# Reading an antibody interface on a PilZ domain protein

The target is a PilZ domain-containing protein from Acidobacteriota, possibly just one domain of it. The site spans several strands and nearby loops, mixing charged, polar and hydrophobic side chains.

Target sequence: MEQRAQRRTKAMIPVRLSGTDARGEIFEETLEAQDVSRRGLSVLTRRDLAVSSTISIVIPGRGRFQPGQGPSDFLVDATVVRVEKSGDLNRIALRFVGATLATYSAETV

Starting antibody Fv: VH: QVQLVQSGAEVKKPGASVKLSCKASGYTFTIYLMHWVRQAPGQSLEWLGWILPHSRIKQYSQKFQDRVTITRDTSARTSYMELSSLRSGDTAVYFCARQDLSSTELEFKYWGKGTLVTVSS VL: DIQMTQSPDSLAVSLGERATINCKSSQSLFSSYTQKNVLAWYQQKPGQPPKVLIYWGSTRASGVPDRFSASGSGTDFTLTISSLQAADVAVYYCHQIYLATTTFGQGTKVEIK

Modelled complex:
Amino acid sequence: MEQRAQRRTKAMIPVRLSGTDARGEIFEETLEAQDVSRRGLSVLTRRDLAVSSTISIVIPGRGRFQPGQGPSDFLVDATVVRVEKSGDLNRIALRFVGATLATYSAETV
Amino acid sequence: QVQLVQSGAEVKKPGASVKLSCKASGYTFTIYLMHWVRQAPGQSLEWLGWILPHSRIKQYSQKFQDRVTITRDTSARTSYMELSSLRSGDTAVYFCARQDLSSTELEFKYWGKGTLVTVSS
Amino acid sequence: DIQMTQSPDSLAVSLGERATINCKSSQSLFSSYTQKNVLAWYQQKPGQPPKVLIYWGSTRASGVPDRFSASGSGTDFTLTISSLQAADVAVYYCHQIYLATTTFGQGTKVEIK
């Protein structure tokens, strides 16, 4: 019961995605991460993304802290590993390339 | 405040390569697209490609994809464009330009002053 | 890739008169995600880089005089200078940014008659 209440008070995790969609349109969107782990995340979007394509991700304030500059952003490339229809949206699973989100506890599953 | 400073003019012979630079200041270099565009004397603008500096994501014009390479050095806040196998038709002014990806503006708002490349035998 | 075709290639207009430049794309520039036409117009004077006039097909950029206006939808677009001034002598380009492989029109040179 307390664990459910604690989870409900967690802040939303905004993520900024940039790249080229499956239609060839260049895009930038800020979305709420659905599932987040050390090695990846998922989002819901109306855009159609191609499996195996590369998307740039920025997670504000989740990078390394640098004294005198404040909190940094987590910047990483990610590969689209899965696309699943969910009503009018696509659920996009993304795997980070070359970096991990070291401070996120949900990774421990 | 935003500035794009390009390298100086170059004279090359046919068959050589050229590598031009574009140094950015006054904004966060890594999160905006950097485009390269050229213009031969008296001719229209021709897009060469773009790079997203914090990632390995790039796009090249189909016409130039076999000869153009766009790179960056994030610590120097600099993008580079290399064009190989030069020919006289590559004589042009080469510009860098920044594209905003925000939902409010998608145009090329900031341009470098351009670098003249002359290819002559 | 999207072809962008401007007409006319050149245009001579008397001071104070209206100048009209057309641009046609080989496919629609309307994005269903943004609900906007992803097209810009630029002015370029000799020895200078292009300067943006219009983005989103019809939105005037900051600092651009209101004698510049643009309209159109889908594949057909128009830039209008309602009362030509000497400072408006330049080449004008349309530019599609709808696809990541962006392209420019061939340009329209505007001169004083």

Nothing here is measured: all structures and binding effects are model predictions. Binder residues carry H: (heavy chain) or L: (light chain), target residues have no prefix, and numbering runs sequentially along each chain. Each variant is compared with the parent sequence, the best design so far.

## 1. L:Tyr98Leu

Problem: In CDR-L3, L:Tyr98 hydrogen-bonds to Glu25 and rests against it. What happens with leucine, which has no hydroxyl?

Solution: The mutation is predicted to boost binding greatly and joins the parent sequence. Leucine still touches Glu25 and gains a backbone-to-backbone hydrogen bond with Ile26. L:Leu99 now reaches Glu25 and L:Ala100 reaches Thr20, though H:His54 loses packing against Ser56. Removing the ring may let the loop settle against the target strand.

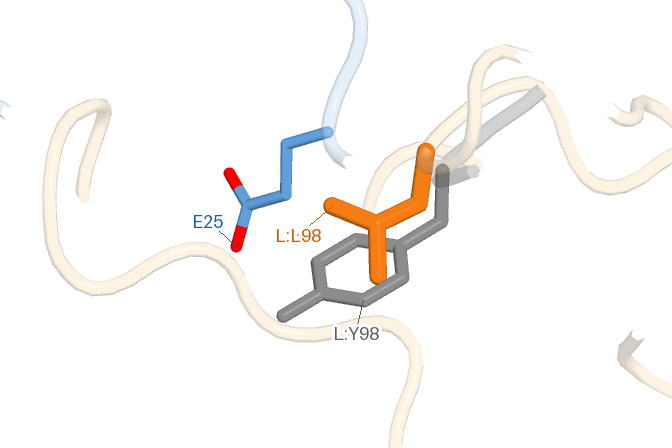
L:Tyr98Leu beside Glu25, with the old side chain gray, the new one orange and target residues blue. These views use one predicted model apiece and draw its polar contacts as dashes; the text follows the consensus of the predictions, so the two can differ.

## 2. L:Ala100Trp

Problem: L:Ala100 touches Thr20 and Ile26, and its backbone bonds to that of Gly24. How does tryptophan fare here?

Solution: It is predicted to diminish binding sharply. No reliable pose emerges, so crowding by the large indole is only an inference.

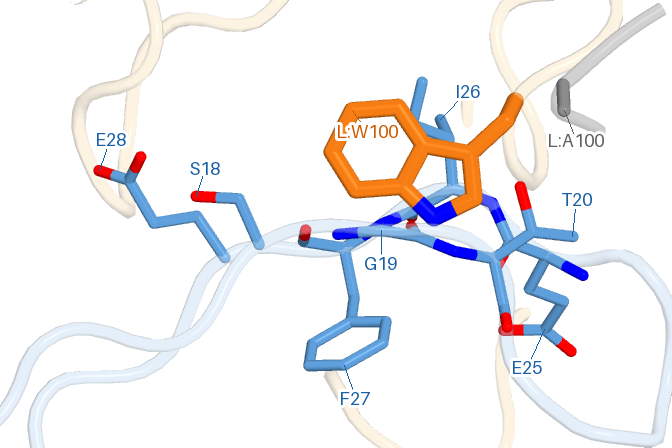
L:Ala100Trp overlaid on the parent's pose, near Thr20, Glu25 and Ile26.

## 3. L:Leu98Lys

Problem: L:Leu98 lies against acidic Glu25 and pairs with the Ile26 backbone. What does a positive charge do?

Solution: Predicted binding holds steady, and leucine stays. Lysine keeps both contacts without forming a salt bridge, suggesting that backbone placement matters more than charge.

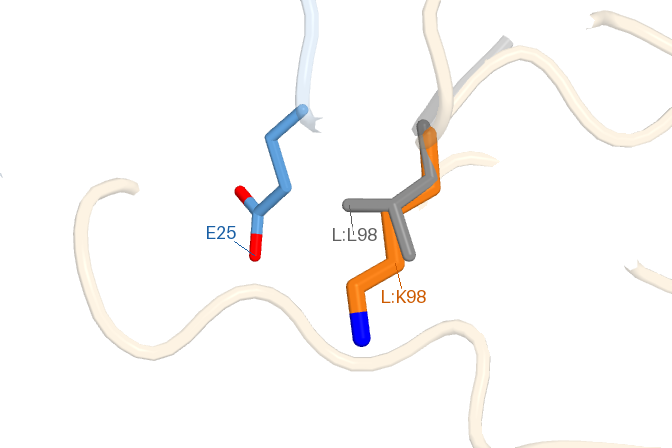
L:Leu98Lys next to Glu25.

## 4. L:Tyr33Trp

Problem: In CDR-L1, L:Tyr33 nestles among Arg23, Glu25, Arg46 and Arg47, hydrogen-bonding to Arg23, the Asp48 backbone and, through its own backbone, Arg46. What follows from a larger ring?

Solution: This variant is predicted to diminish binding severely. Only packing against Arg46 and Arg47 survives, and the bonds from L:Ser31 to Glu25 and L:Ser32 to Arg23 also vanish. Tyrosine's size and hydroxyl probably organize this polar network.

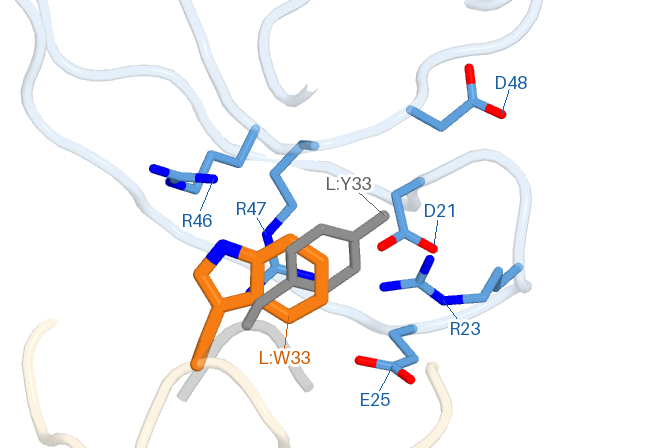
L:Tyr33Trp among Arg23, Glu25, Arg46, Arg47 and Asp48.

## 5. L:Leu99Gln

Problem: L:Leu99 covers Gly24 and Glu25. How does a polar side chain compare?

Solution: Binding is predicted to change little, so leucine remains. Glutamine touches only Gly24, suggesting that this position's contact with Glu25 contributes little.

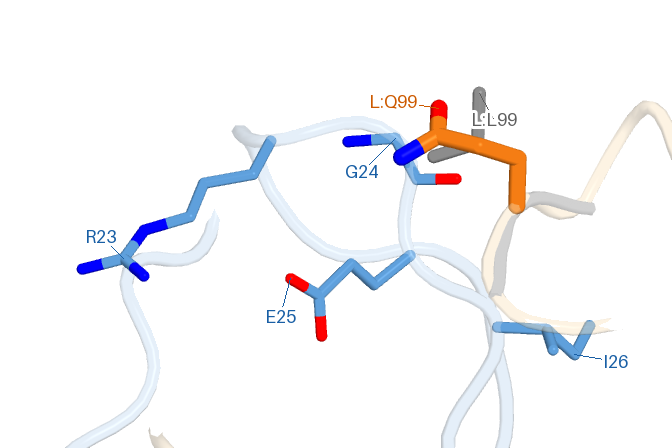
L:Leu99Gln near Gly24 and Glu25.

## 6. H:His54Phe

Problem: In CDR-H2, H:His54 hydrogen-bonds to Ser56 and leans on Leu75. What does a nonpolar ring do?

Solution: Phenylalanine is predicted to boost binding and enters the parent sequence. It contacts Ser56, Val58, Leu75 and Val76, a largely hydrophobic patch that plausibly suits it. H:Ser55 picks up a hydrogen bond to Ser56, while H:Ile31 gains Leu75 packing and a backbone bond to Arg16. H:Ile57 loses touch with Ile55 and Ser56.

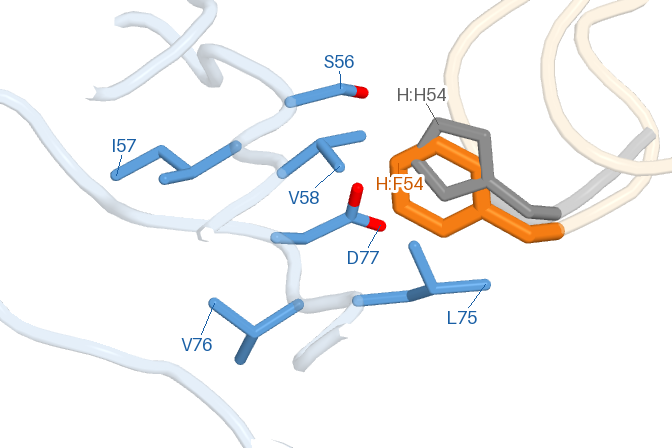
H:His54Phe with Ser56, Val58, Leu75 and Val76.

## 7. H:Gln99His

Problem: H:Gln99, in CDR-H3, makes no lasting contact with the target. What does histidine change?

Solution: Predicted binding is essentially the same, and glutamine stays. Histidine makes no lasting contact either, and losing the H:Ile31 bond to Arg16 has no evident cost.

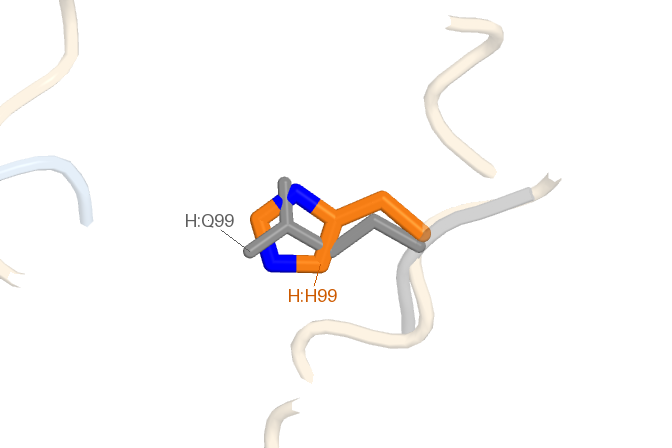
H:Gln99His, with no target residue close enough to draw.

## 8. H:Ser55Leu

Problem: H:Ser55 hydrogen-bonds to Ser56 and Asp77. How does leucine fare in its place?

Solution: The swap is predicted to diminish binding greatly. Leucine touches Ser56 but makes neither bond. H:Phe54 loses Ser56 and Val58, and H:Ile31 loses its Arg16 bond. A small hydroxyl-bearing side chain probably helps seat the loop.

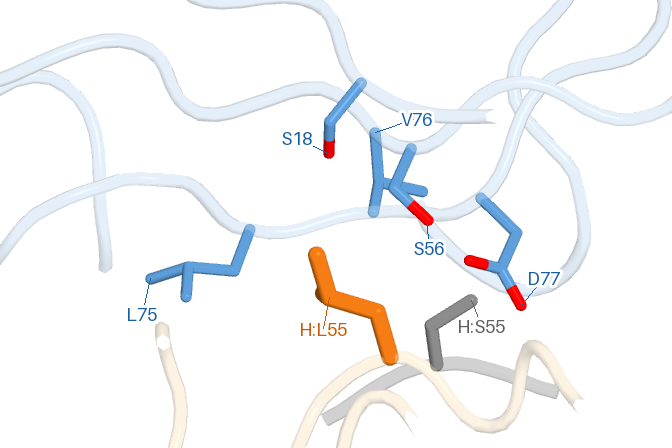
H:Ser55Leu near Ser56, Leu75 and Asp77.

## 9. H:Ser55Tyr

Problem: Tyrosine carries a hydroxyl, the group H:Ser55 offers Ser56 and Asp77. What happens when it sits on a ring?

Solution: Tyrosine, too, is predicted to diminish binding steeply. It finds no stable contact, H:Phe54 again loses Ser56 and Val58, and the H:Arg56 backbone releases Asp77. The hydroxyl apparently needs to sit close to the backbone.

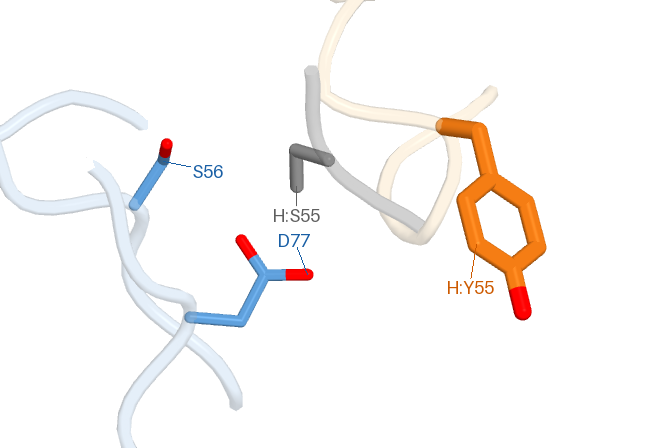
H:Ser55Tyr beside Ser56 and Asp77.

## 10. H:Ser102Arg

Problem: H:Ser102, in CDR-H3, only grazes Glu28. What does arginine do beside this acid?

Solution: The model predicts no real change in binding, so serine remains. Arginine also just brushes Glu28, and the H:Ile31 bond to Arg16 drops out. Nearby opposite charges need not pair.

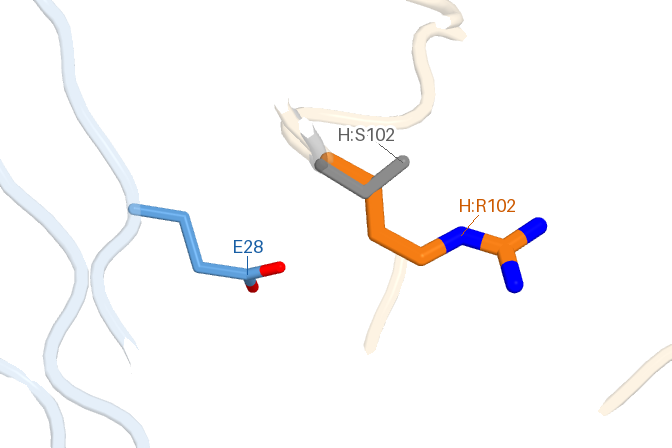
H:Ser102Arg near Glu28.

## 11. H:Ile31Leu

Problem: In CDR-H1, H:Ile31 touches Arg16 and Leu75, and its backbone bonds to Arg16. Does moving the side chain's branch matter?

Solution: Predicted binding stays level, and isoleucine is retained. Leucine keeps only Leu75, so the Arg16 contacts look dispensable.

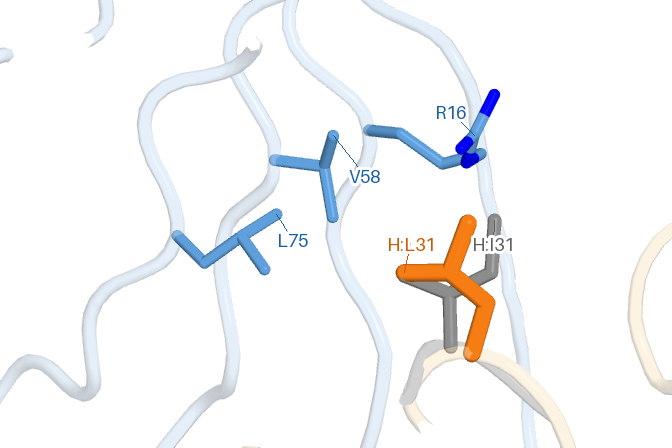
H:Ile31Leu with Arg16, Val58 and Leu75.

## 12. H:Ser102Ala

Problem: H:Ser102 has only slight contact with Glu28. What follows from removing its hydroxyl?

Solution: Alanine leaves predicted binding about unchanged and is not adopted. Its backbone bonds to Glu28, while H:Ile31 loses Leu75. As with arginine, the side chain seems to matter little.

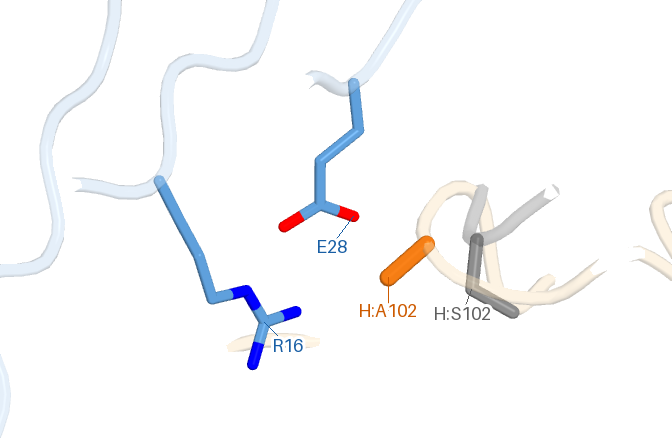
H:Ser102Ala near Arg16 and Glu28.

## 13. H:Arg56Lys

Problem: H:Arg56 hydrogen-bonds to Thr54 and, through its backbone, to Asp77. How does lysine compare?

Solution: No appreciable shift in binding is predicted, and arginine stays. Lysine keeps the Asp77 bond but loses Thr54, and H:Ile31 loses its Arg16 bond. The backbone probably supplies the useful contact.

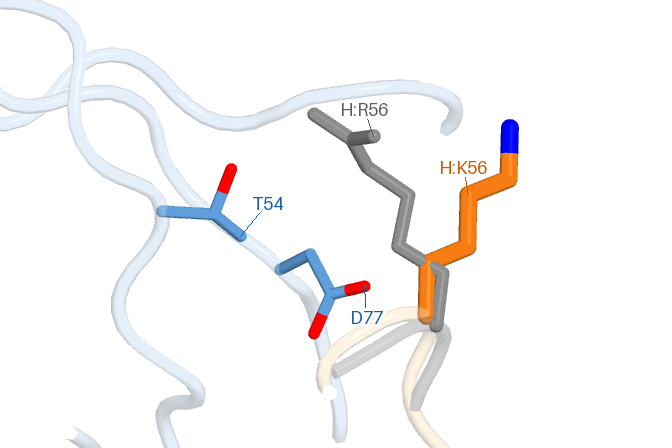
H:Arg56Lys beside Thr54 and Asp77.

## 14. H:Arg56Ser

Problem: H:Arg56 bonds to both Thr54 and Asp77. What happens with short, uncharged serine?

Solution: Predicted binding is again comparable, so the parent sequence stands. Serine loses Thr54, keeps the backbone bond to Asp77 and adds a side-chain bond to it. Positive charge appears unnecessary.

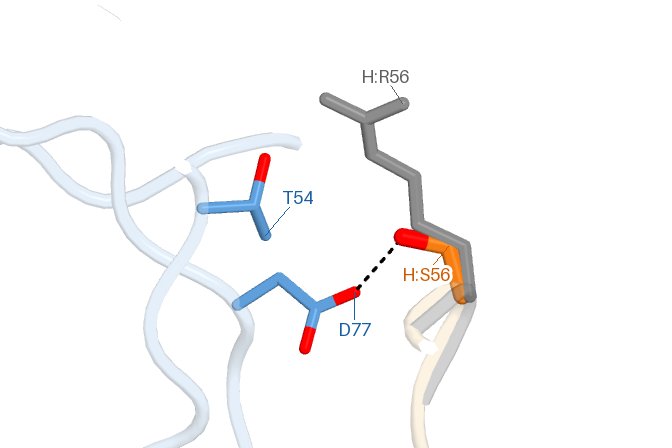
H:Arg56Ser with Thr54 and Asp77.

## 15. L:Ser31Asp

Problem: L:Ser31, in CDR-L1, hydrogen-bonds to Glu25. What does aspartate do here?

Solution: The mutation is predicted to diminish binding drastically. The model settles on no dependable pose, but replacing a hydrogen-bond donor with a negative charge plausibly repels Glu25.

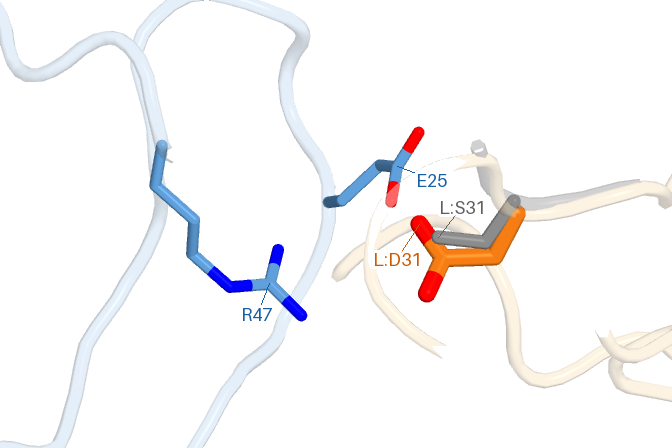
L:Ser31Asp overlaid on the parent's pose, near Glu25 and Arg47.

## 16. L:Ala100Tyr

Problem: L:Ala100 sits against Thr20 and Ile26 and pairs with the Gly24 backbone. How does tyrosine fare?

Solution: It is predicted to diminish binding by a wide margin. Tyrosine keeps Thr20 and the backbone bond, trading Ile26 packing for Gly24, while H:Ile57 regains Ile55 and Ser56. These contacts alone hardly explain the drop, but together with tryptophan the result suggests limited room.

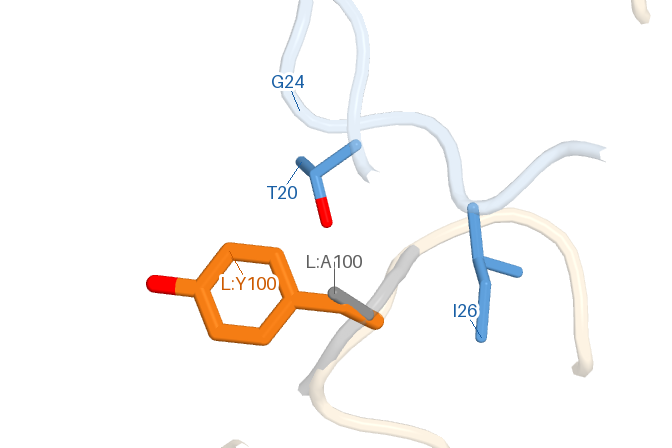
L:Ala100Tyr among Thr20, Gly24 and Ile26.

## 17. H:Ile31Val

Problem: H:Ile31 contacts Arg16 and Leu75. What does a shorter branched side chain change?

Solution: Valine is predicted to bind about equally well and is not carried forward. Like leucine, it touches only Leu75, which apparently suffices.

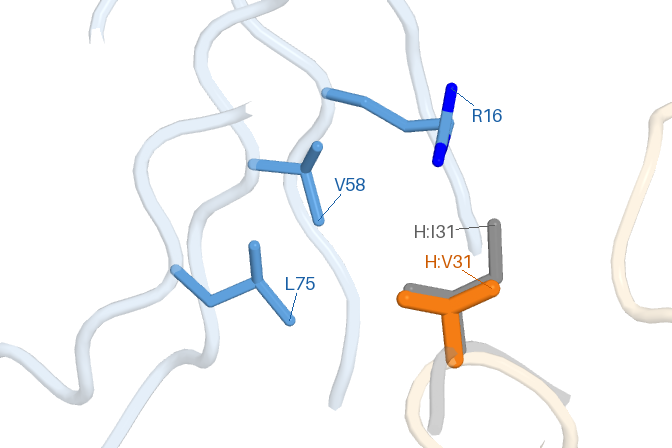
H:Ile31Val with Arg16, Val58 and Leu75.

## What this target asks of a binder

The best design combines L:Tyr98Leu and H:His54Phe. It has a confidently modelled interface and is predicted to bind far better than the start.

Final sequence: VH: QVQLVQSGAEVKKPGASVKLSCKASGYTFTIYLMHWVRQAPGQSLEWLGWILPFSRIKQYSQKFQDRVTITRDTSARTSYMELSSLRSGDTAVYFCARQDLSSTELEFKYWGKGTLVTVSS VL: DIQMTQSPDSLAVSLGERATINCKSSQSLFSSYTQKNVLAWYQQKPGQPPKVLIYWGSTRASGVPDRFSASGSGTDFTLTISSLQAADVAVYYCHQILLATTTFGQGTKVEIK

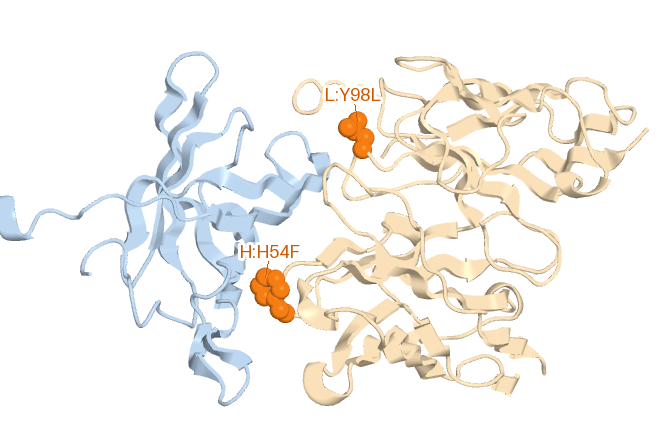
The final complex, with the target pale blue, the binder pale orange and side chains that differ from the start as orange spheres.

In the light chain, the predictions favor CDR-L3 pairing with the Gly24 and Ile26 backbone, with leucine or lysine at L:98 and small alanine at L:100. They favor L:Tyr33 among the target's arginines and L:Ser31 as a neutral donor to Glu25.

In the heavy chain, they favor a nonpolar ring at H:54 against Val58 and Leu75, with small, polar H:Ser55 bonding to Ser56 and Asp77. H:Leu33, H:Trp50 and H:Leu101 also cover Ile26, though their importance is untested. Positions H:31, H:56, H:99, H:102 and L:99 tolerate the substitutions tried, and adding positive charge near Glu25 or Glu28 brings no predicted gain.

The predictions argue against large rings at L:100, bulky side chains at H:55, tryptophan at L:33 and an acid at L:31.